# Side-chain requirements of a minibinder against a Cyclobacteriaceae CBS domain protein

The target, a CBS domain-containing protein from Cyclobacteriaceae, was represented by this sequence: MVKSFQGVRVVETKKNEAALTVGACMSTKLITFRPEDPVLKVVEVFAQKKISGAPVVDDAGKLIGMISEGDCLQEVIRGKYSNTPQYPSTVENYMTREVRTLQQDMSLFEAAQAFRVEKVRRFPVLSASGQLVGQISISDVIRVFARLQATTW

The starting design was an 89-residue minibinder: SSAEEKAEAKEVGKEIMPILKKAMKKLQKALKKAKKKGKPELAFLTEMMMMLVLLAITQAEDPEDPPEQLEEENELLEEATEDIERKAQ

The predicted pose of the binder on its target:
């Protein structure tokens, strides 16, 4: 049940800003990879799940990177033309290590601004303790706002 | 397969671009009406939707996501824009 849906109530600006957080809107069905995972596994999962990027975590579940479909493709092409061994190539060799994250309690307004400034398609989401708890995309933000608009009519 | 999906995503991006730009114009008009009628909550919501449409325009110009996701985002934004127009009259 959407908390902003109150029937006769007009959705308050403060309520929408404070009650709608990254944590309330993020995907918690995390697809993650390990640094030792083969790149072929990443390509297969991306195709099967129709996603183009995912977090990379260590044994403790700590976020250590992000890997994208573009990362996989670029390294395959580079290996082919540079006479380097193509396989087995692992996630840690292609992942982005400088990962920008959002906090779980960040407002959706702040998240939308972060998407604009950082020019990324998705963010890993951390709890206050720094634990990876989700991932948020522009689609997640759009979906919540579209549903909020419909329920507050 | 992947190359085919990326080509399809680019084609979808081109198809939805005029729809997104039209949504932006509708939201700009709705914002003016909401401010004129003293509806600050609607004005704030409209400004938020304008930011999301702008992000979607940027994504449609160089799509990285699957075409189905681009289509879903466009549908959601179009529906939300129509709802805001109705509320702003």
């Amino acid at each position: 049940m959407v908390k902003s849906f109150q029937g006769v109530r007009v959705v308050e600006t403060k309520k929408n800003e404070a009650a709608l957080t990254v944590g309330a809107c993020m995907s918690t069905k995390l697809i993650t990879f390990r640094p030792e995972d083969p790149v072929l596994k990443v390509v297969e999962v991306f195709a099967q799940k129709k996603i183009s990027g995912a977090p990379v975590v260590d044994d403790a579940g700590k976020l250590i990177g992000m890997i994208s479909e573009g990362d996989c493709l670029q390294e395959v092409i580079r290996g082919k033309y540079s006479n380097t061994p193509q396989y087995p190539s692992t996630v840690e060799n292609y992942m982005t290590r400088e990962v920008r994250t959002l906090q779980q309690d960040m407002s959706l307004f702040e998240a939308a601004q972060a998407f604009r400034v950082e020019k990324v398609r998705r963010f890993p989401v951390l709890s206050a303790s720094g634990q990876l708890v989700g991932q948020i995309s522009i689609s997640d933000v759009i979906r919540v706002f579209a549903r909020l608009q419909a329920t507050t009519w | 397969s992947s190359a085919e999906e990326k080509a399809e995503a680019k084609e979808v991006g081109k198809e939805i671009m005029p729809i997104l730009k039209k949504a932006m114009k509708k939201l700009q008009k709705a914002l003016k009406k909401a401010k004129k009628k003293g509806k600050p909550e609607l004005a704030f919501l409209t400004e938020m939707m304008m930011m999301l449409v702008l992000l979607a325009i940027t994504q449609a110009e160089d799509p990285e996501d699957p075409p189905e996701q681009l289509e879903e985002e466009n549908e959601l934004l179009e529906e939300a824009t129509e709802d805001i127009e109705r509320k702003a009259q």

The site combined a hydrophobic surface, including target Phe109, Ala112, Ile138, Val141, Ile142 and Phe145, with polar residues such as Arg116, Arg121, Ser139 and Arg143. Helix 2 of the binder covered much of the hydrophobic surface, the following loop met target Arg121, and helix 3 ran past target Ser139, Ile142 and Gln149. All structures and outcomes described here came from computation, and none was measured experimentally. Each trial was compared with the parent sequence, meaning the best design up to that point.

## Trial 1: M48L+L54E

In helix 2 of the binder, Met48 lay against target Phe109 and Phe145, while Leu54 only grazed target Arg116. With M48L+L54E, computed binding went up, and the variant became the parent sequence. Leu48 kept both aromatic partners, and Glu54 formed a salt bridge with Arg116. Pairing an acid with this arginine was a plausible source of the gain, although the mutations were not tested separately.

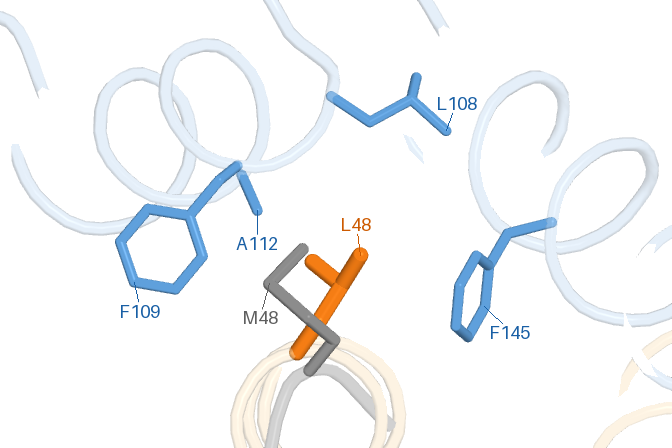
M48L is shown with the old side chain in gray, the new one in orange, and target Leu108, Phe109, Ala112 and Phe145 in blue. Only one of the repeated predictions is pictured each time, with dashes for its possible hydrogen bonds; the discussion ignores those that don't recur across predictions.

## Trial 2: E41Q+D65Y

Binder Glu41 had no persistent partner on the target, whereas Asp65, in the loop, hydrogen-bonded to target Ser139. E41Q+D65Y lowered computed binding and was set aside. Gln41 remained unengaged, and Tyr65 only brushed target Arg121 and Ser139. The binder also shifted, and its Asp62 and Glu64 lost contacts with Arg121. This suggested a disturbed loop, without excluding an effect of E41Q.

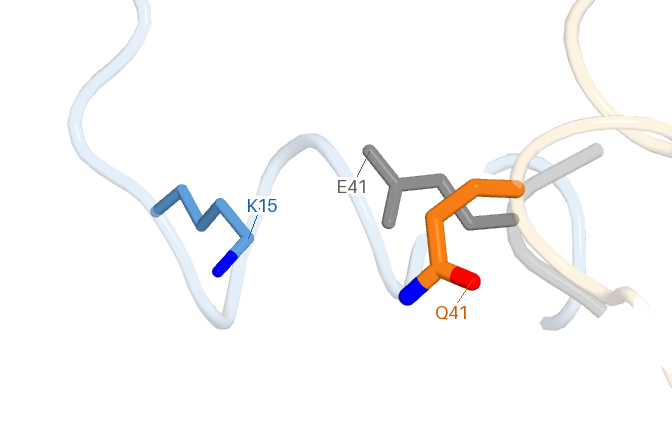
The binder's E41Q mutation is shown with target Lys15.

## Trial 3: D62M+E72F

D62M+E72F replaced binder Asp62, which had a backbone hydrogen bond with target Arg121, and Glu72, which lay just within reach of target Arg143. Computed binding fell sharply. Met62 retained the backbone bond and Phe72 rested against Arg143, while binder Leu45 lost target Phe145. Removing acids beside arginines may have cost more electrostatic attraction than the new packing repaid, but neither mutation could be singled out.

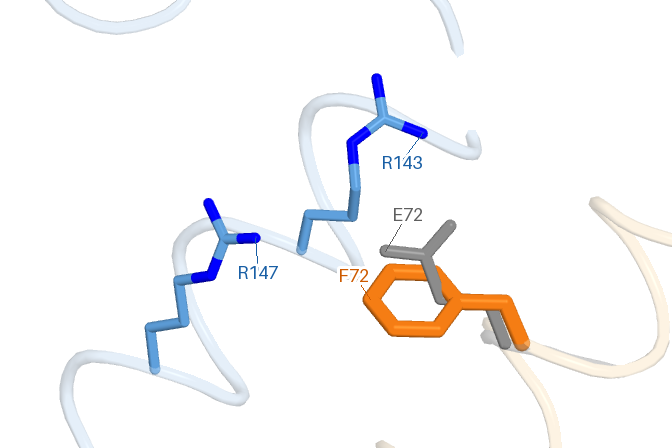
E72F is shown with target Arg143 and Arg147.

## Trial 4: D65L+D83L

Leucine was placed at binder Asp65, the hydrogen-bond partner of target Ser139, and at Asp83, which skimmed target Gln149, Ala150 and Trp153. The result of D65L+D83L was a large drop in computed binding. Leu65 exchanged the hydrogen bond for contact with target Arg121, and Leu83 settled against Gln149 and Trp153. Nonpolar contact appeared to be a poor substitute for one or both carboxylates near this basic site.

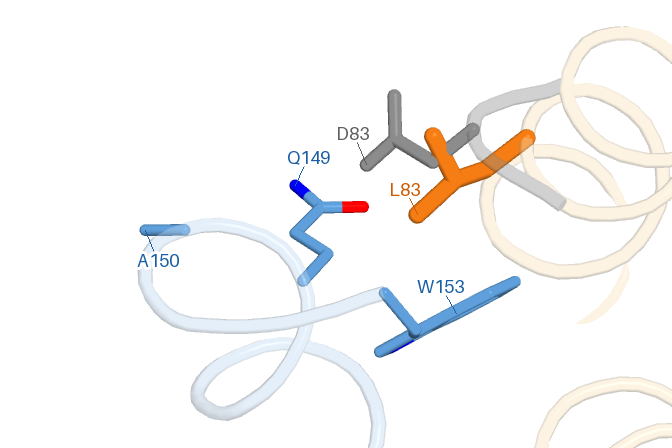
D83L is shown with target Gln149, Ala150 and Trp153.

## Trial 5: L48A

Binder Leu48 touched both Phe109 and Phe145 of the target. When L48A shortened it, computed binding went down. Ala48 reached only Phe109, and the nearby binder residues Met49 and Met51 lost target Phe145 and Ala112, respectively. A methyl group was probably too small to span the aromatic pair.

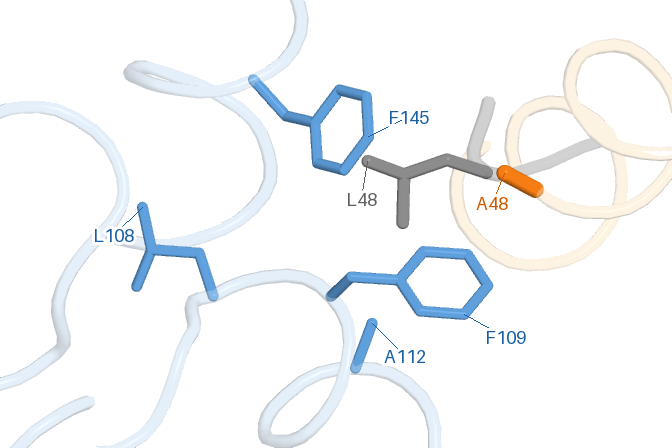
L48A is shown with target Leu108, Phe109, Ala112 and Phe145.

## Trial 6: M51W

M51W enlarged a binder methionine that lay across target Phe109, Ala112, Gln113 and Arg116. Computed binding declined steeply. Trp51 touched the same residues, but contacts changed elsewhere: binder Leu55 lost target Ala112, and binder Gln59 moved from target Ile138 to Arg121. The rigid indole may have displaced its neighbours where the flexible methionine had accommodated them.

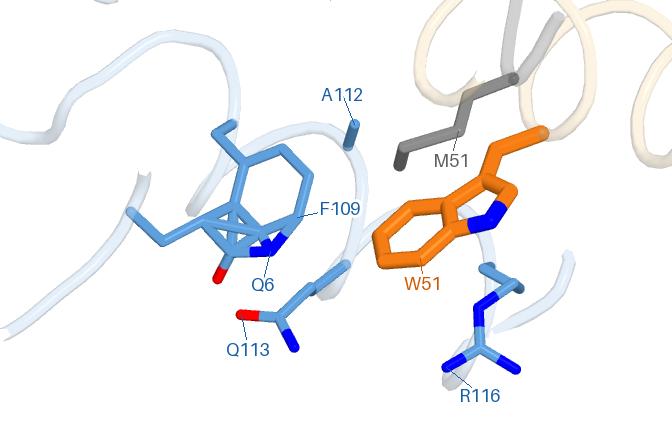
M51W is shown with target Gln6, Phe109, Ala112, Gln113 and Arg116.

## Trial 7: A80E

Ala80, in helix 3 of the binder, made marginal contact with target Ala146. A80E left computed binding far below that of the parent sequence. Although Glu80 pressed against Ala146 and hydrogen-bonded to target Gln149, binder Leu52 and Leu76 lost target Ile142 and Arg143, respectively. The likely cost was that of fitting a larger, charged group against a mostly nonpolar stretch of helix.

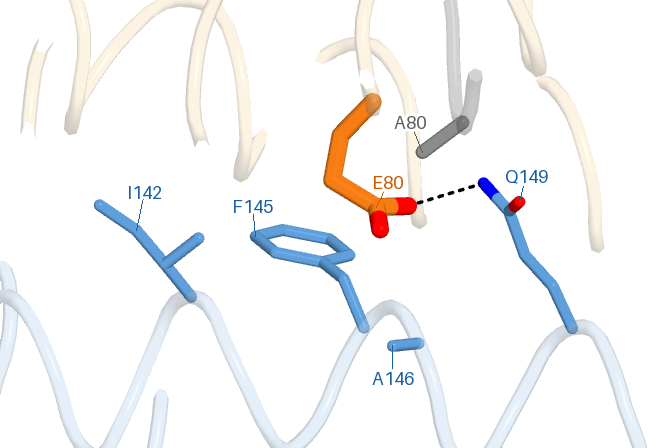
A80E is shown with target Ile142, Phe145, Ala146 and Gln149.

## Trial 8: L48V+D65S

L48V+D65S shortened binder Leu48, which spanned target Phe109 and Phe145, and Asp65, which bonded to target Ser139. Together the mutations brought computed binding down. Val48 kept only Phe145, Ser65 did not maintain the hydrogen bond, and the binder changed position, losing the salt bridge from its Glu64 to target Arg121. Either reduced reach at position 48 or a loosened loop could have been responsible.

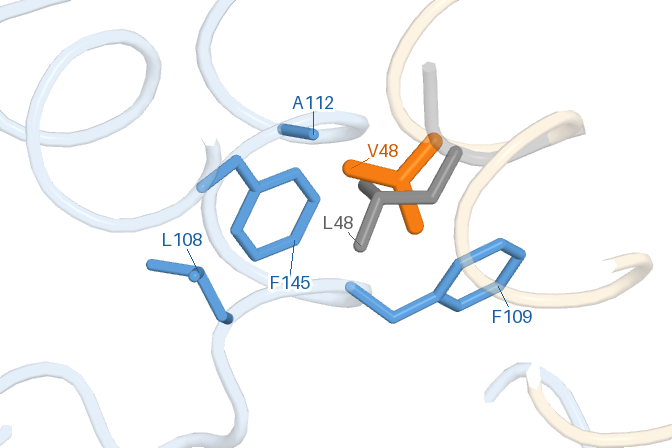
L48V is shown with target Leu108, Phe109, Ala112 and Phe145.

## Trial 9: A80F

A80F put an aromatic ring where binder Ala80 had lightly touched target Ala146. Computed binding decreased. Phe80 contacted target Ile142, Phe145, Ala146 and Gln149, yet binder Leu52 and Leu55 lost target Ile142 and Ala112, respectively, and binder Glu64 lost its salt bridge. Taken with A80E, this suggested that bulk at position 80 gained local contact at the expense of the wider fit.

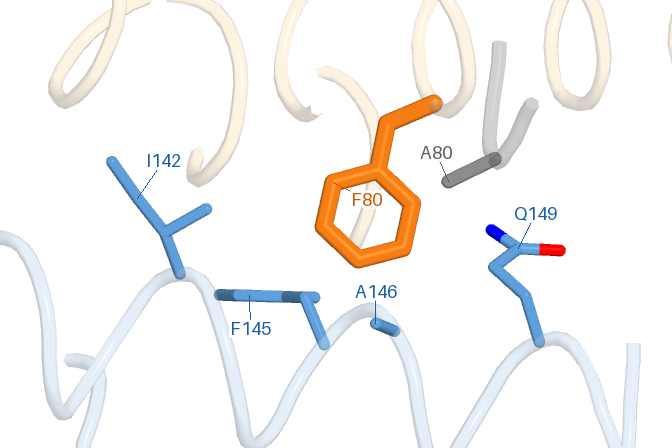
A80F is shown with target Ile142, Phe145, Ala146 and Gln149.

## Trial 10: E5R

Glu5, in helix 1 of the binder, formed a salt bridge with target Lys50. The charge reversal E5R left computed binding essentially unchanged and was not retained. Arg5 found no lasting partner, so the original salt bridge seemed to have contributed little, as is common for exposed ion pairs.

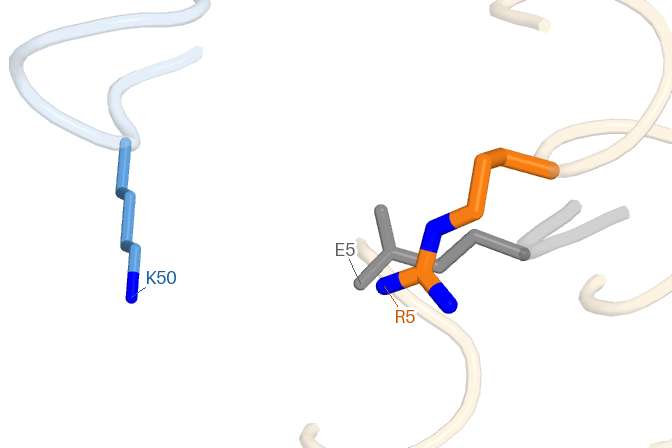
E5R is shown with target Lys50.

## Trial 11: L52A

Binder Leu52 sat against target Val141, Ile142 and Phe145. Computed binding rose with L52A, which entered the parent sequence. Ala52 touched only Phe145, but its neighbours rearranged. Binder Leu45 and Met49 moved from Phe145 to target Leu148 and Ala146, respectively, and binder Met51 gained Phe145. The smaller residue may have let helix 2 settle more favorably, outweighing the loss of the salt bridge between binder Glu64 and target Arg121.

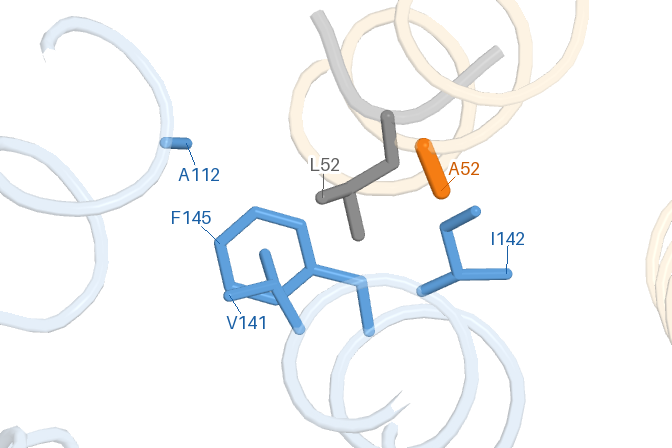
L52A is shown with target Ala112, Val141, Ile142 and Phe145.

## Trial 12: L42Y+L48Y

In the new parent sequence, binder Leu42 grazed target Trp153 and binder Leu48 rested on target Phe145. Computed binding held about level after L42Y+L48Y, so the leucines were kept. Tyr42 lay against Trp153, and Tyr48 reached target Phe109, Phe145 and Leu148. The added contacts brought no evident benefit. Position 48 appeared to have room for a ring, although opposing effects of the mutations could not be excluded.

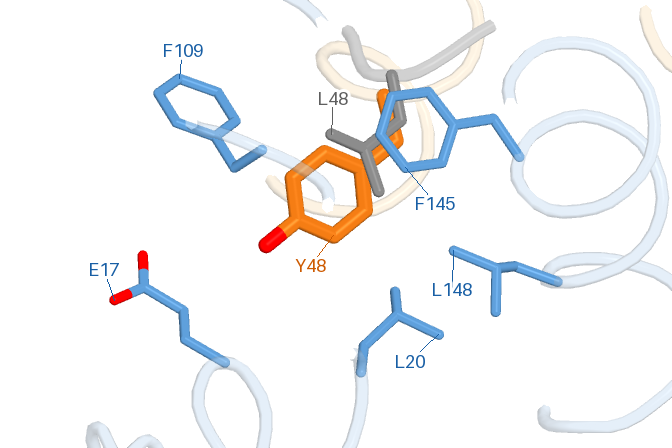
L48Y is shown with target Glu17, Leu20, Phe109, Phe145 and Leu148.

## Trial 13: L77Y

L77Y replaced a leucine in binder helix 3 that contacted target Ile142. A large fall in computed binding followed. Tyr77 hydrogen-bonded to the backbone of Ile142 and also touched target Phe145 and Ala146, while binder Met51 and Met49 lost those same two residues. The tyrosine probably competed with helix 2 for space, and new salt bridges from binder Glu64 to target Arg121 and Arg122 did not compensate.

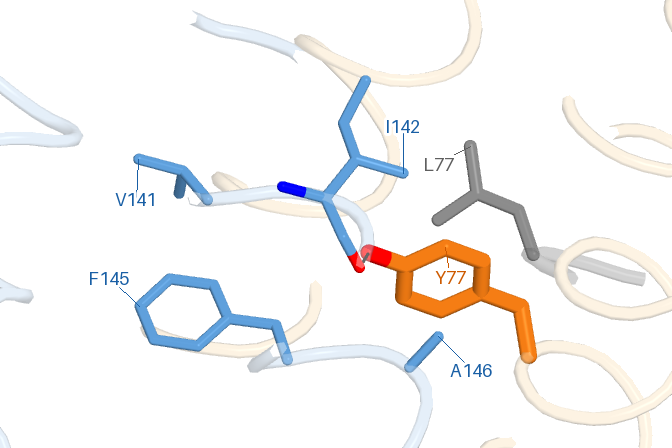
L77Y is shown with target Val141, Ile142, Phe145 and Ala146.

## Trial 14: I84S

Binder Ile84 leaned on target Gln149. I84S made no appreciable difference to computed binding and was not carried forward. Ser84 kept the contact and added a hydrogen bond to Gln149, while binder Leu45 and Leu55 lost target Leu148 and Ala112, respectively. This peripheral position did not seem to require a hydrophobic side chain.

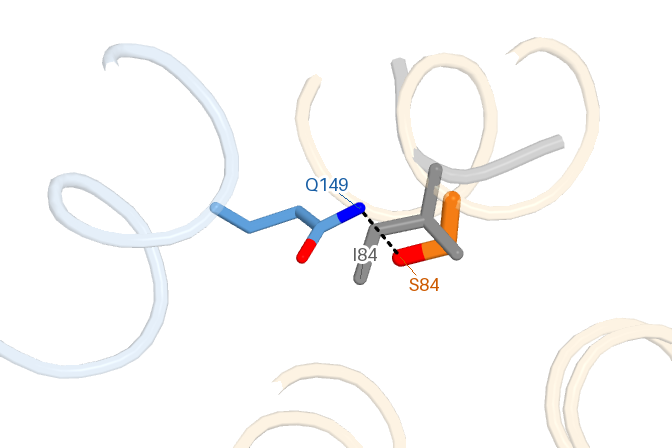
I84S is shown with target Gln149.

## Trial 15: M49K+T58Q

Within binder helix 2, Met49 contacted target Ala146 and Thr58 scarcely reached target Arg121. M49K+T58Q raised computed binding, and both mutations joined the parent sequence. Lys49 stayed against Ala146 and hydrogen-bonded to the backbone of target Phe145, Ala146 and Leu148. Gln58 bonded to the backbone of target Phe115 and touched target Lys119. Carbonyls at the end of a helix lack their usual partners, so long hydrogen-bond donors plausibly suited both sites, although their separate contributions were unresolved.

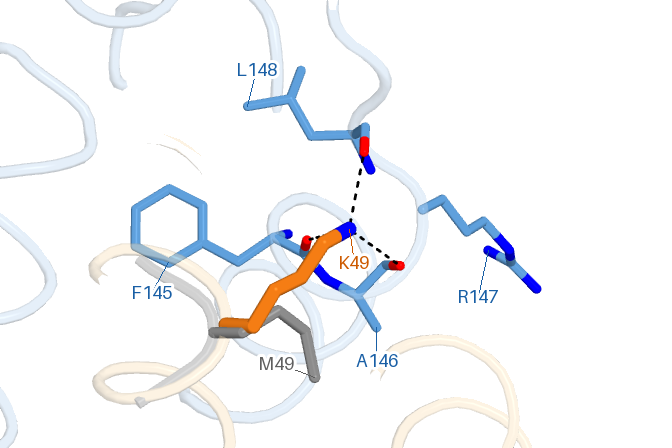
M49K is shown with target Phe145, Ala146, Arg147 and Leu148.

## Trial 16: A52L

A52L restored leucine in place of binder Ala52, which touched target Phe145. Computed binding went down, and alanine was retained. Leu52 contacted target Phe145 and Ala146, but binder Met51 lost Phe145 and binder Leu55 lost target Ala112. As in trial 11, a small residue here appeared to allow a better fit for the surrounding helix.

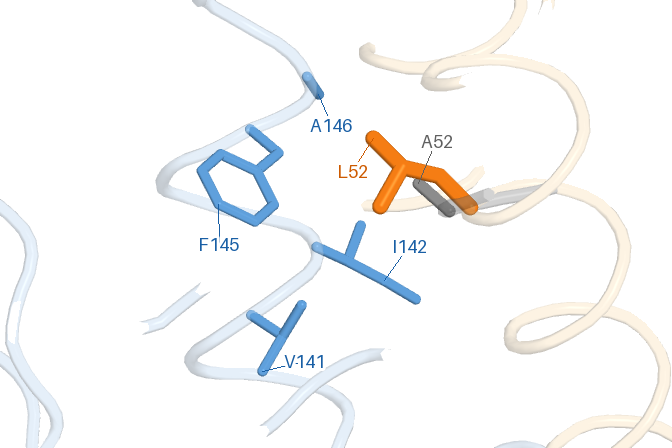
A52L is shown with target Val141, Ile142, Phe145 and Ala146.

## The best design and the preferences of the target

The best design was that of trial 15, which carried M48L+M49K+L52A+L54E+T58Q. Its computed binding was far above that of the starting design, and its interface was predicted with confidence.

Its sequence was: SSAEEKAEAKEVGKEIMPILKKAMKKLQKALKKAKKKGKPELAFLTELKMMAVELAIQQAEDPEDPPEQLEEENELLEEATEDIERKAQ

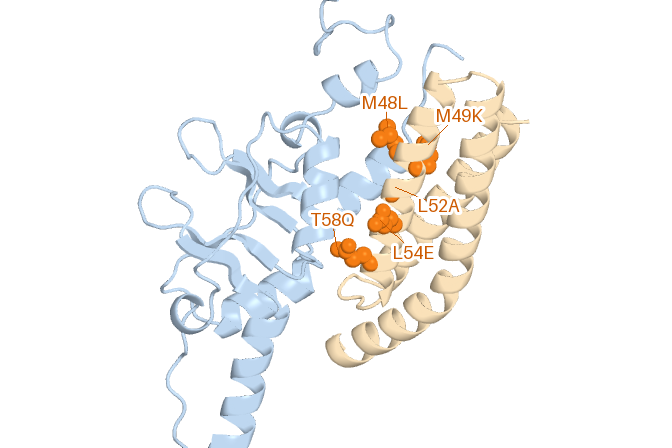
The final complex is shown with the target in pale blue, the binder in pale orange and the side chains that differ from the start as orange spheres.

The predictions favored a hydrophobic core with closely matched side-chain sizes. On binder helix 2, this meant enough reach at position 48 to span target Phe109 and Phe145, flexible methionine at 51 and small alanine at 52. Binder Leu55, which was never varied, lay broadly over the surface around target Phe115 and Ile138. On binder helix 3, leucine at 77 and alanine at 80 suited the face formed by target Ile142 and Ala146.

Around this core, the favored binder offered long donors, Lys49 and Gln58, to the target backbone and paired Glu54 with target Arg116, although each was introduced alongside another mutation. It also kept an acidic loop (Asp62, Glu64 and Asp65) beside target Arg121, and its Glu72 and Glu73 beside target Arg143. The predictions argued against large aromatics at binder positions 51, 77 and 80, glutamate at 80, leucine at 52 and truncation at 48, and, less directly, against removing the acids near the target's arginines. Extra contacts made by one side chain were a poor guide to computed binding when they came at the expense of its neighbours.